# Mutating a nanobody against a bacterial DNA alkylation repair protein

The target, a bacterial DNA alkylation repair protein: MARHPQPRRARASVVPFVYLLPDHINPAAIEASCLALIRRPERFAKTAVGWILREMSRHNELLVKQFLDRNIQYFSAESLNNAAKYFDKDTRSHYRALRRS

The starting nanobody, numbered sequentially like the target: QVQLQESGGGLVQAGGSLRLSCAKSGRTGLLLLMGWFRQAPGKEREFVAAIFWILGYTNYADSVKGRFTILRDKGMNTAYLQMNSLEPEDTAVYYCAALVVLDDSSEPYTFWGQGTQVTVSS

Predicted complex (target, then binder):
């Protein structure tokens, strides 16, 4: 029987695609792509934004906060939780409250 | 599963050109990025070029900037790498990669092609 499910992040040790974002992709291009995606209703689009912003927040927390401030109404609870994963507790609470208002 | 179908490699003289292609098929998902990495014998796999799928923004490794161009055809879910002014140092196995968000996941996964040999002779 098959013993090799598709591994999550199977290429982490080789030069994983996800770690190239901060070094090789213009932050403005990432931000513009997130803006286009977050306005779409599909769960996939919101999930993508959540993940991208989470990874970007490791290198530019202020830019991620600004994006959230301007676009919070388009986030699902799931996409917000992903985007804010590395923020401190007070900041996470702030954005959760802001989304609900 | 997501599959990546690669083509376009081969042997070319220095100064020549090749065009690689990579087509995504299989399971439905949101394609975020597509690009190429390469690996020469005895070396680590290194980034070559990537294209941000939704809006078409591109990034290149410094070593290929100005010589290689990455393009996409959204309708065909296919990326192309136009490689001009090839040098012997470009000799490597080129691997297509795609970053995809699947319908049952909260995180993207990276999918890899099997690789295609590019050989640039002096």

The structures and binding effects below, however plausible, were computed and not measured.

## The CDR3 and CDR1 loops

Round 1 tested L102I, which presumably made the binder inferior to its parent, the starting design. In CDR3, L102 had only grazed target F44. The isoleucine could not be placed reliably, so contacts offered no explanation.

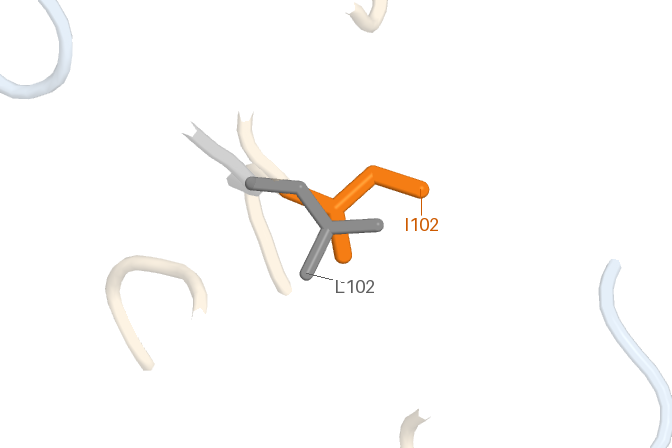
L102I, with no target residue near enough to draw; close-ups show old side chains in gray, new ones in orange and target residues in blue. In every panel, a dashed line is a polar contact in that particular model; the discussion ignores those that don't recur across predictions.

In round 2, S106T and T110V in CDR3 kept predicted affinity at baseline. The threonine settled against target T47 and E78, which serine had only brushed, and the valine reached target V14. The added contacts brought no net benefit, and the parent stayed.

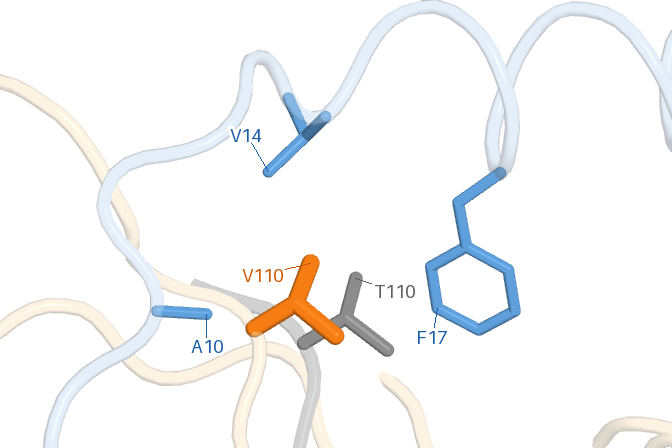
T110V with target A10, V14 and F17.

Round 3 introduced L33E in CDR1, which helped predicted binding and gave a new parent. Like leucine, the glutamate lay against target F17. The binder shifted, however, bringing its F52 and Y57 onto target Y19 and its N59 onto target V18. The gain may have come from this new seating.

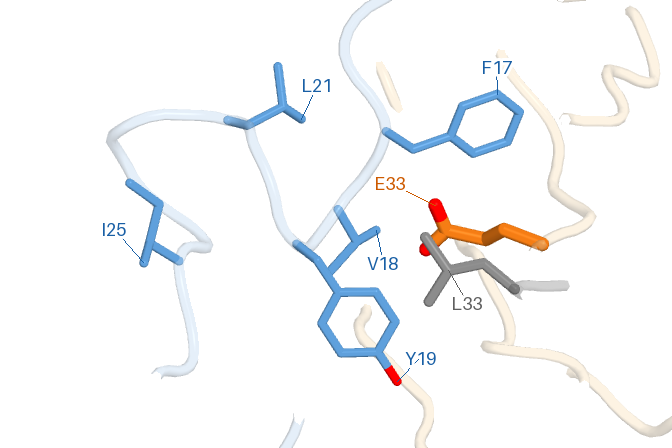
L33E with target F17, V18, Y19, L21 and I25.

## CDR2 and the loops beside it

When the binder took on F52M and I54E in round 4, the result was a large predicted improvement, and both were kept. In CDR2, position 52 traded target Y19 and S33 for A29 and I30, a small hydrophobic surface that a flexible methionine may fit well. E54 retained isoleucine's contact with target L37 and added a salt bridge to target R40. Either mutation could have driven the gain.

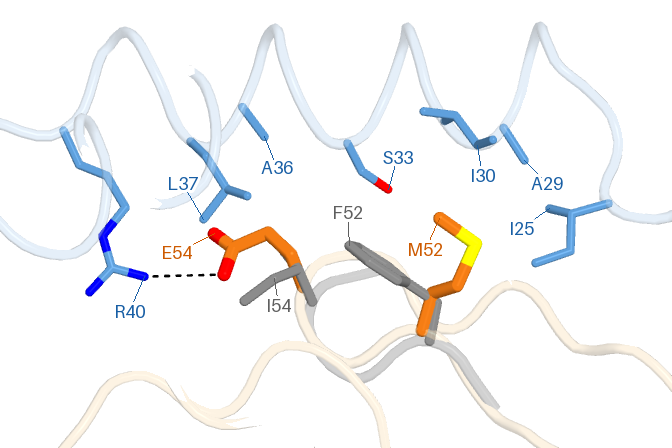
F52M and I54E with target A29, I30, S33, L37 and R40.

Round 5 paired the reversion E54I with L102G, presumably leaving the binder inferior to the parent. Isoleucine still touched target L37 but could not pair with R40, while glycine remained marginal at target F44. The lost salt bridge was a likely cost, although glycine may also have loosened CDR3.

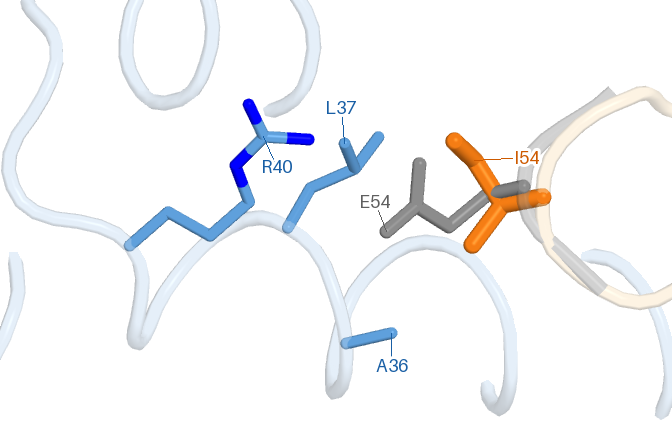
E54I with target A36, L37 and R40.

Round 6 brought D103E and Y109D into CDR3, raising modelled affinity and setting the next parent. E103 preserved the backbone hydrogen bond to target R43 and the contact with F44. D109 gave up tyrosine's contact with target R11, while binder L32 gained target Y19. These changes did not clearly explain the improvement.

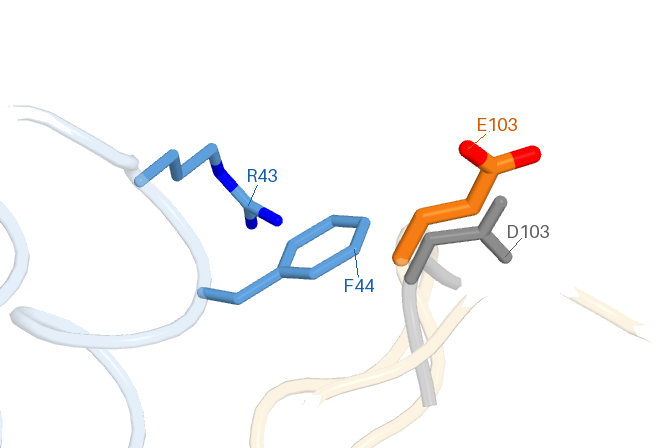
D103E with target R43 and F44.

In round 7, L55Y and S106G greatly hindered predicted binding. Leucine in CDR2 had covered target A32, S33 and A36, whereas tyrosine held only A32. Position 106 stayed peripheral. The binder moved and its E54 lost target L37 and R40, suggesting that the ring was too bulky for this helix face, though the glycine may have contributed.

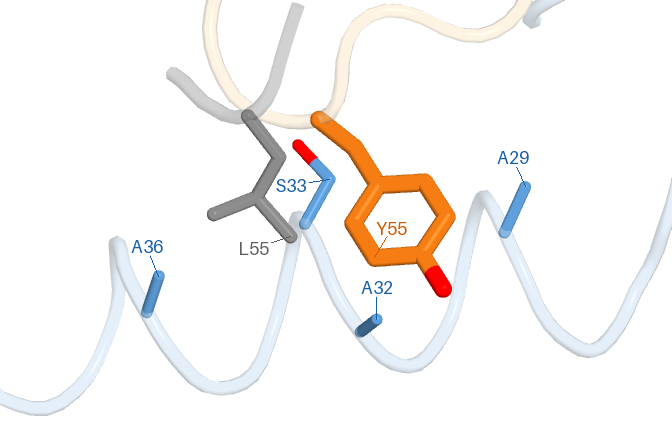
L55Y with target A29, A32, S33 and A36.

Taking on L32I and M52F in round 8 led to a predicted loss of binding. I32 in CDR1 kept target A48 but let go of Y19. F52 exchanged target V18, A29 and I30 for S33 and I52, and in the shifted complex binder A50 and A97 left target F17. Both new side chains were less flexible and perhaps fitted less closely.

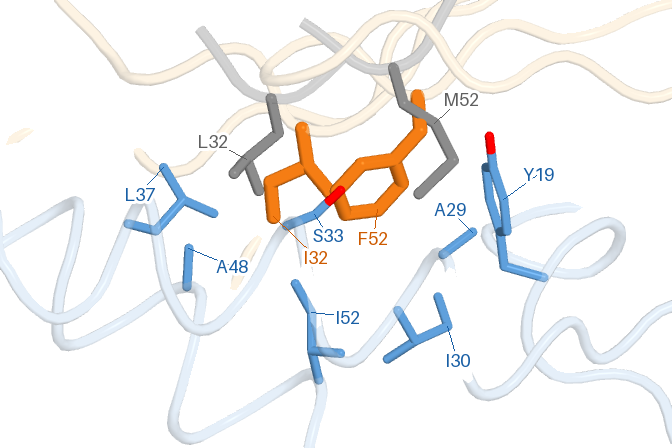
M52F and L32I with target Y19, A29, I30, S33, A48 and I52.

## Around target W51 and A32

Round 9 combined G29N and E107Y, which presumably made the binder far inferior to the parent. N29 gave CDR1 a new contact with target F44. In CDR3, tyrosine still rested on target W51 but forfeited glutamate's salt bridge to R54. The binder shifted and also lost its bridge to target R40, so weaker charge pairing was a plausible cause.

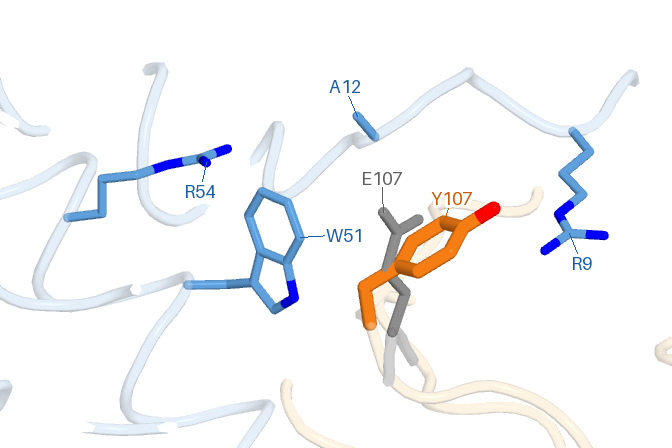
E107Y with target R9, A12, W51 and R54.

Against the same parent, A50F and P108Y in round 10 sharply lowered computed affinity. Both held their old partners, target F17 and W51 respectively, and reached further, to I25 and V15. Yet the binder was displaced, its L32 leaving target Y19 and its E107 no longer lying against W51. The larger rings probably crowded the interface.

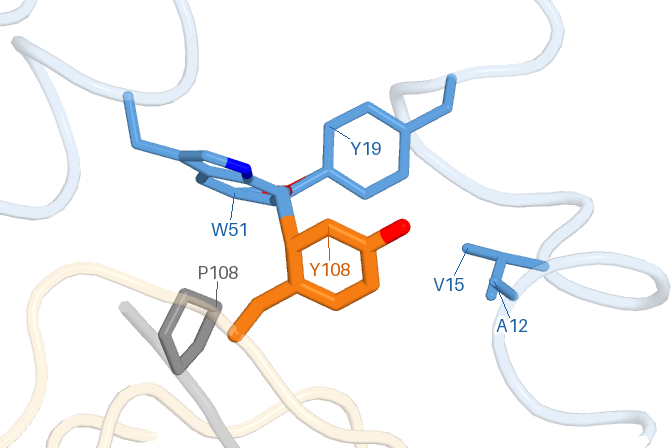
P108Y with target A12, V15, Y19 and W51.

Round 11 put L55E and Y57D into CDR2 and hindered predicted binding. E55 touched target A29 and A32 but lost S33 and A36. D57 hydrogen-bonded to target N26 and kept A29, but left A32. Carboxylates were probably poor substitutes for hydrophobic cover on this alanine-rich surface.

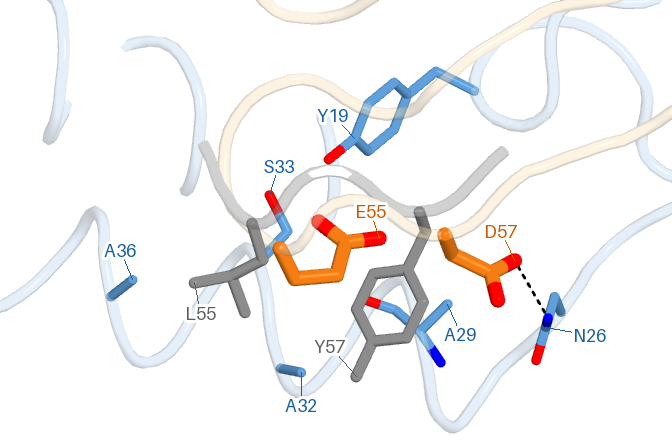
L55E and Y57D with target N26, A29, A32, S33 and A36.

## Near target F44 and F17

With E103M, in round 12, the result was a predicted loss of binding. Methionine retained the backbone hydrogen bond to target R43 but slipped off F44. The whole binder moved, and its E33 lost a hydrogen bond to the backbone of target V18, so the cost may have arisen away from the mutation.

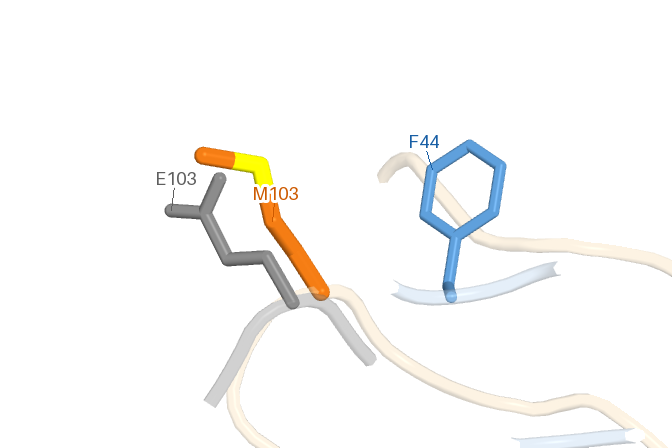
E103M with target F44.

Round 13 joined L31I, S105A and T110V, presumably making the binder superior to the parent, which it replaced. I31 in CDR1 had no lasting target contact, A105 only skimmed target R43 and T47, and V110 brushed target V15 and L20. Binder F37 gained target V15, and binder V101 regained T47. The benefit seemed indirect and could not be assigned to one mutation.

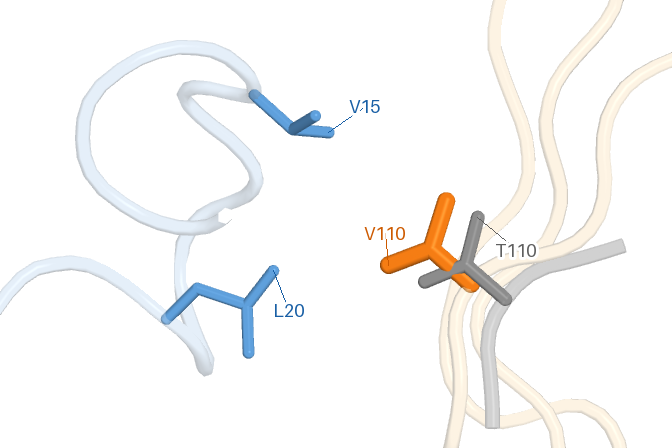
T110V with target V15 and L20.

In round 14, E103F kept expected affinity at the new parent's level and was not adopted. Phenylalanine preserved both the contact with target F44 and the hydrogen bond to R43, which came from the binder's backbone and needed no acidic side chain.

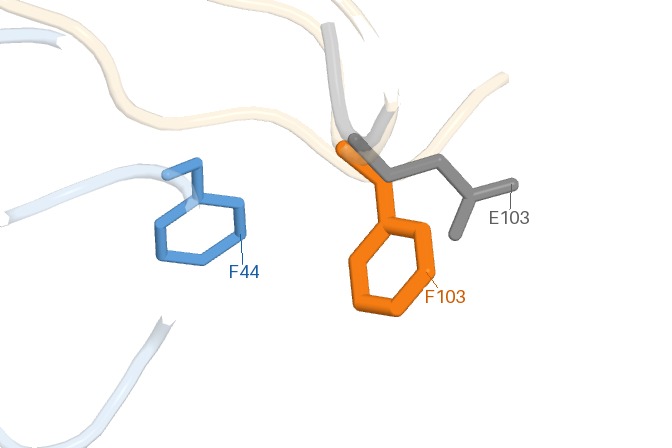
E103F with target F44.

Round 15 tried L99G with E103S, which hindered predicted binding. Leucine in CDR3 had nestled against target F17, Y19 and L20, while glycine scarcely reached F17. Serine kept the bond to target R43 but lost F44, and binder E33 lost its bond to the backbone of target Y19. Stripping away hydrophobic contact at either site could explain the decline.

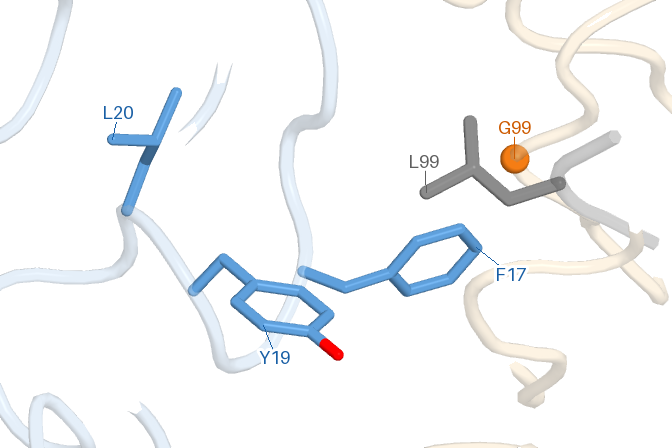
L99G with target F17, Y19 and L20.

When the binder took on E103M again in round 16, the result was no real change in predicted binding, and the parent stayed. This time methionine held target F44 as well as R43. The contrast with round 12 suggested that its effect depended on the surrounding sequence.

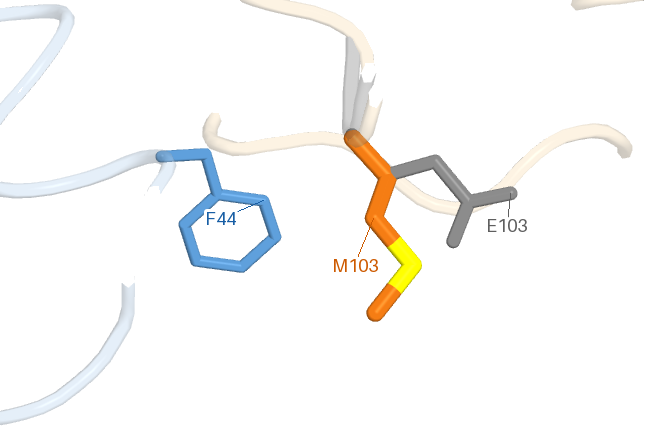
E103M with target F44.

Round 17 tested E33I, which presumably made the binder inferior to the parent. In that parent, glutamate touched target F17 and V18 and hydrogen-bonded to the backbone of V18 and Y19. Isoleucine kept only F17. Together with round 3, this suggested that a polar group able to meet the target's backbone suited the site better than a purely hydrophobic side chain.

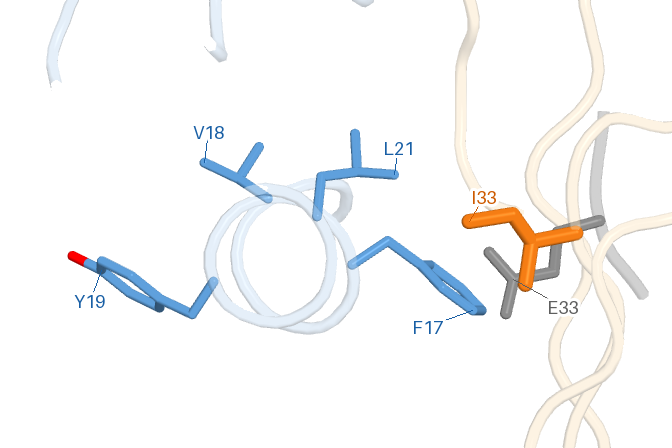
E33I with target F17, V18, Y19 and L21.

## The interface as a whole

The best design came from round 13 and carried L31I, L33E, F52M, I54E, D103E, S105A, Y109D and T110V. It was predicted to bind far better than the start, with a confidently modelled interface.

Its sequence: QVQLQESGGGLVQAGGSLRLSCAKSGRTGLILEMGWFRQAPGKEREFVAAIMWELGYTNYADSVKGRFTILRDKGMNTAYLQMNSLEPEDTAVYYCAALVVLEDASEPDVFWGQGTQVTVSS

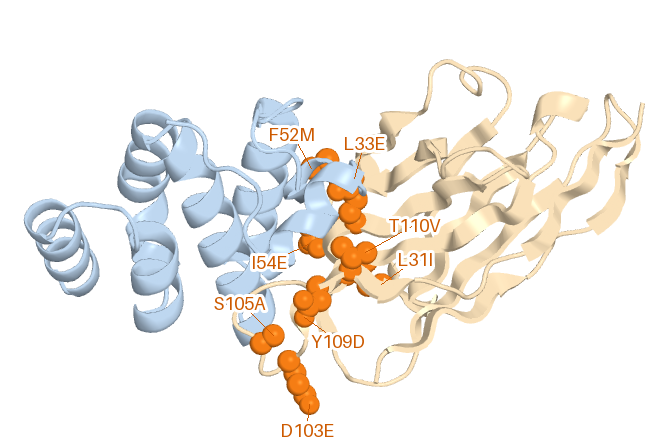
The final complex, with the target in pale blue, the binder in pale orange and side chains that differ from the start as orange spheres.

The predictions favored hydrophobic cover for the target's V15 to L20 stretch, supplied by binder L32, F37, A50, A97 and L99, with binder E33 bonding to its backbone. On the target helix from A29 to L37, they favored nonpolar or aromatic contact from binder M52, L55 and Y57. Glutamates at binder 54 and 107 paired with target R40 and R54, while binder L30 and V101 covered target F44 and P108 met target W51. Binder position 103 bonded through its backbone and, in the final design, accepted glutamate, phenylalanine or methionine.

The clearest single mutation to avoid was a return to an aliphatic residue at binder 33, and isoleucine at 102 also fared poorly. On the weaker evidence of combined mutations, the predictions disfavored removing either salt bridge, placing aromatic rings at binder 50, 52, 55 or 108, making 55 and 57 acidic, and shrinking L99.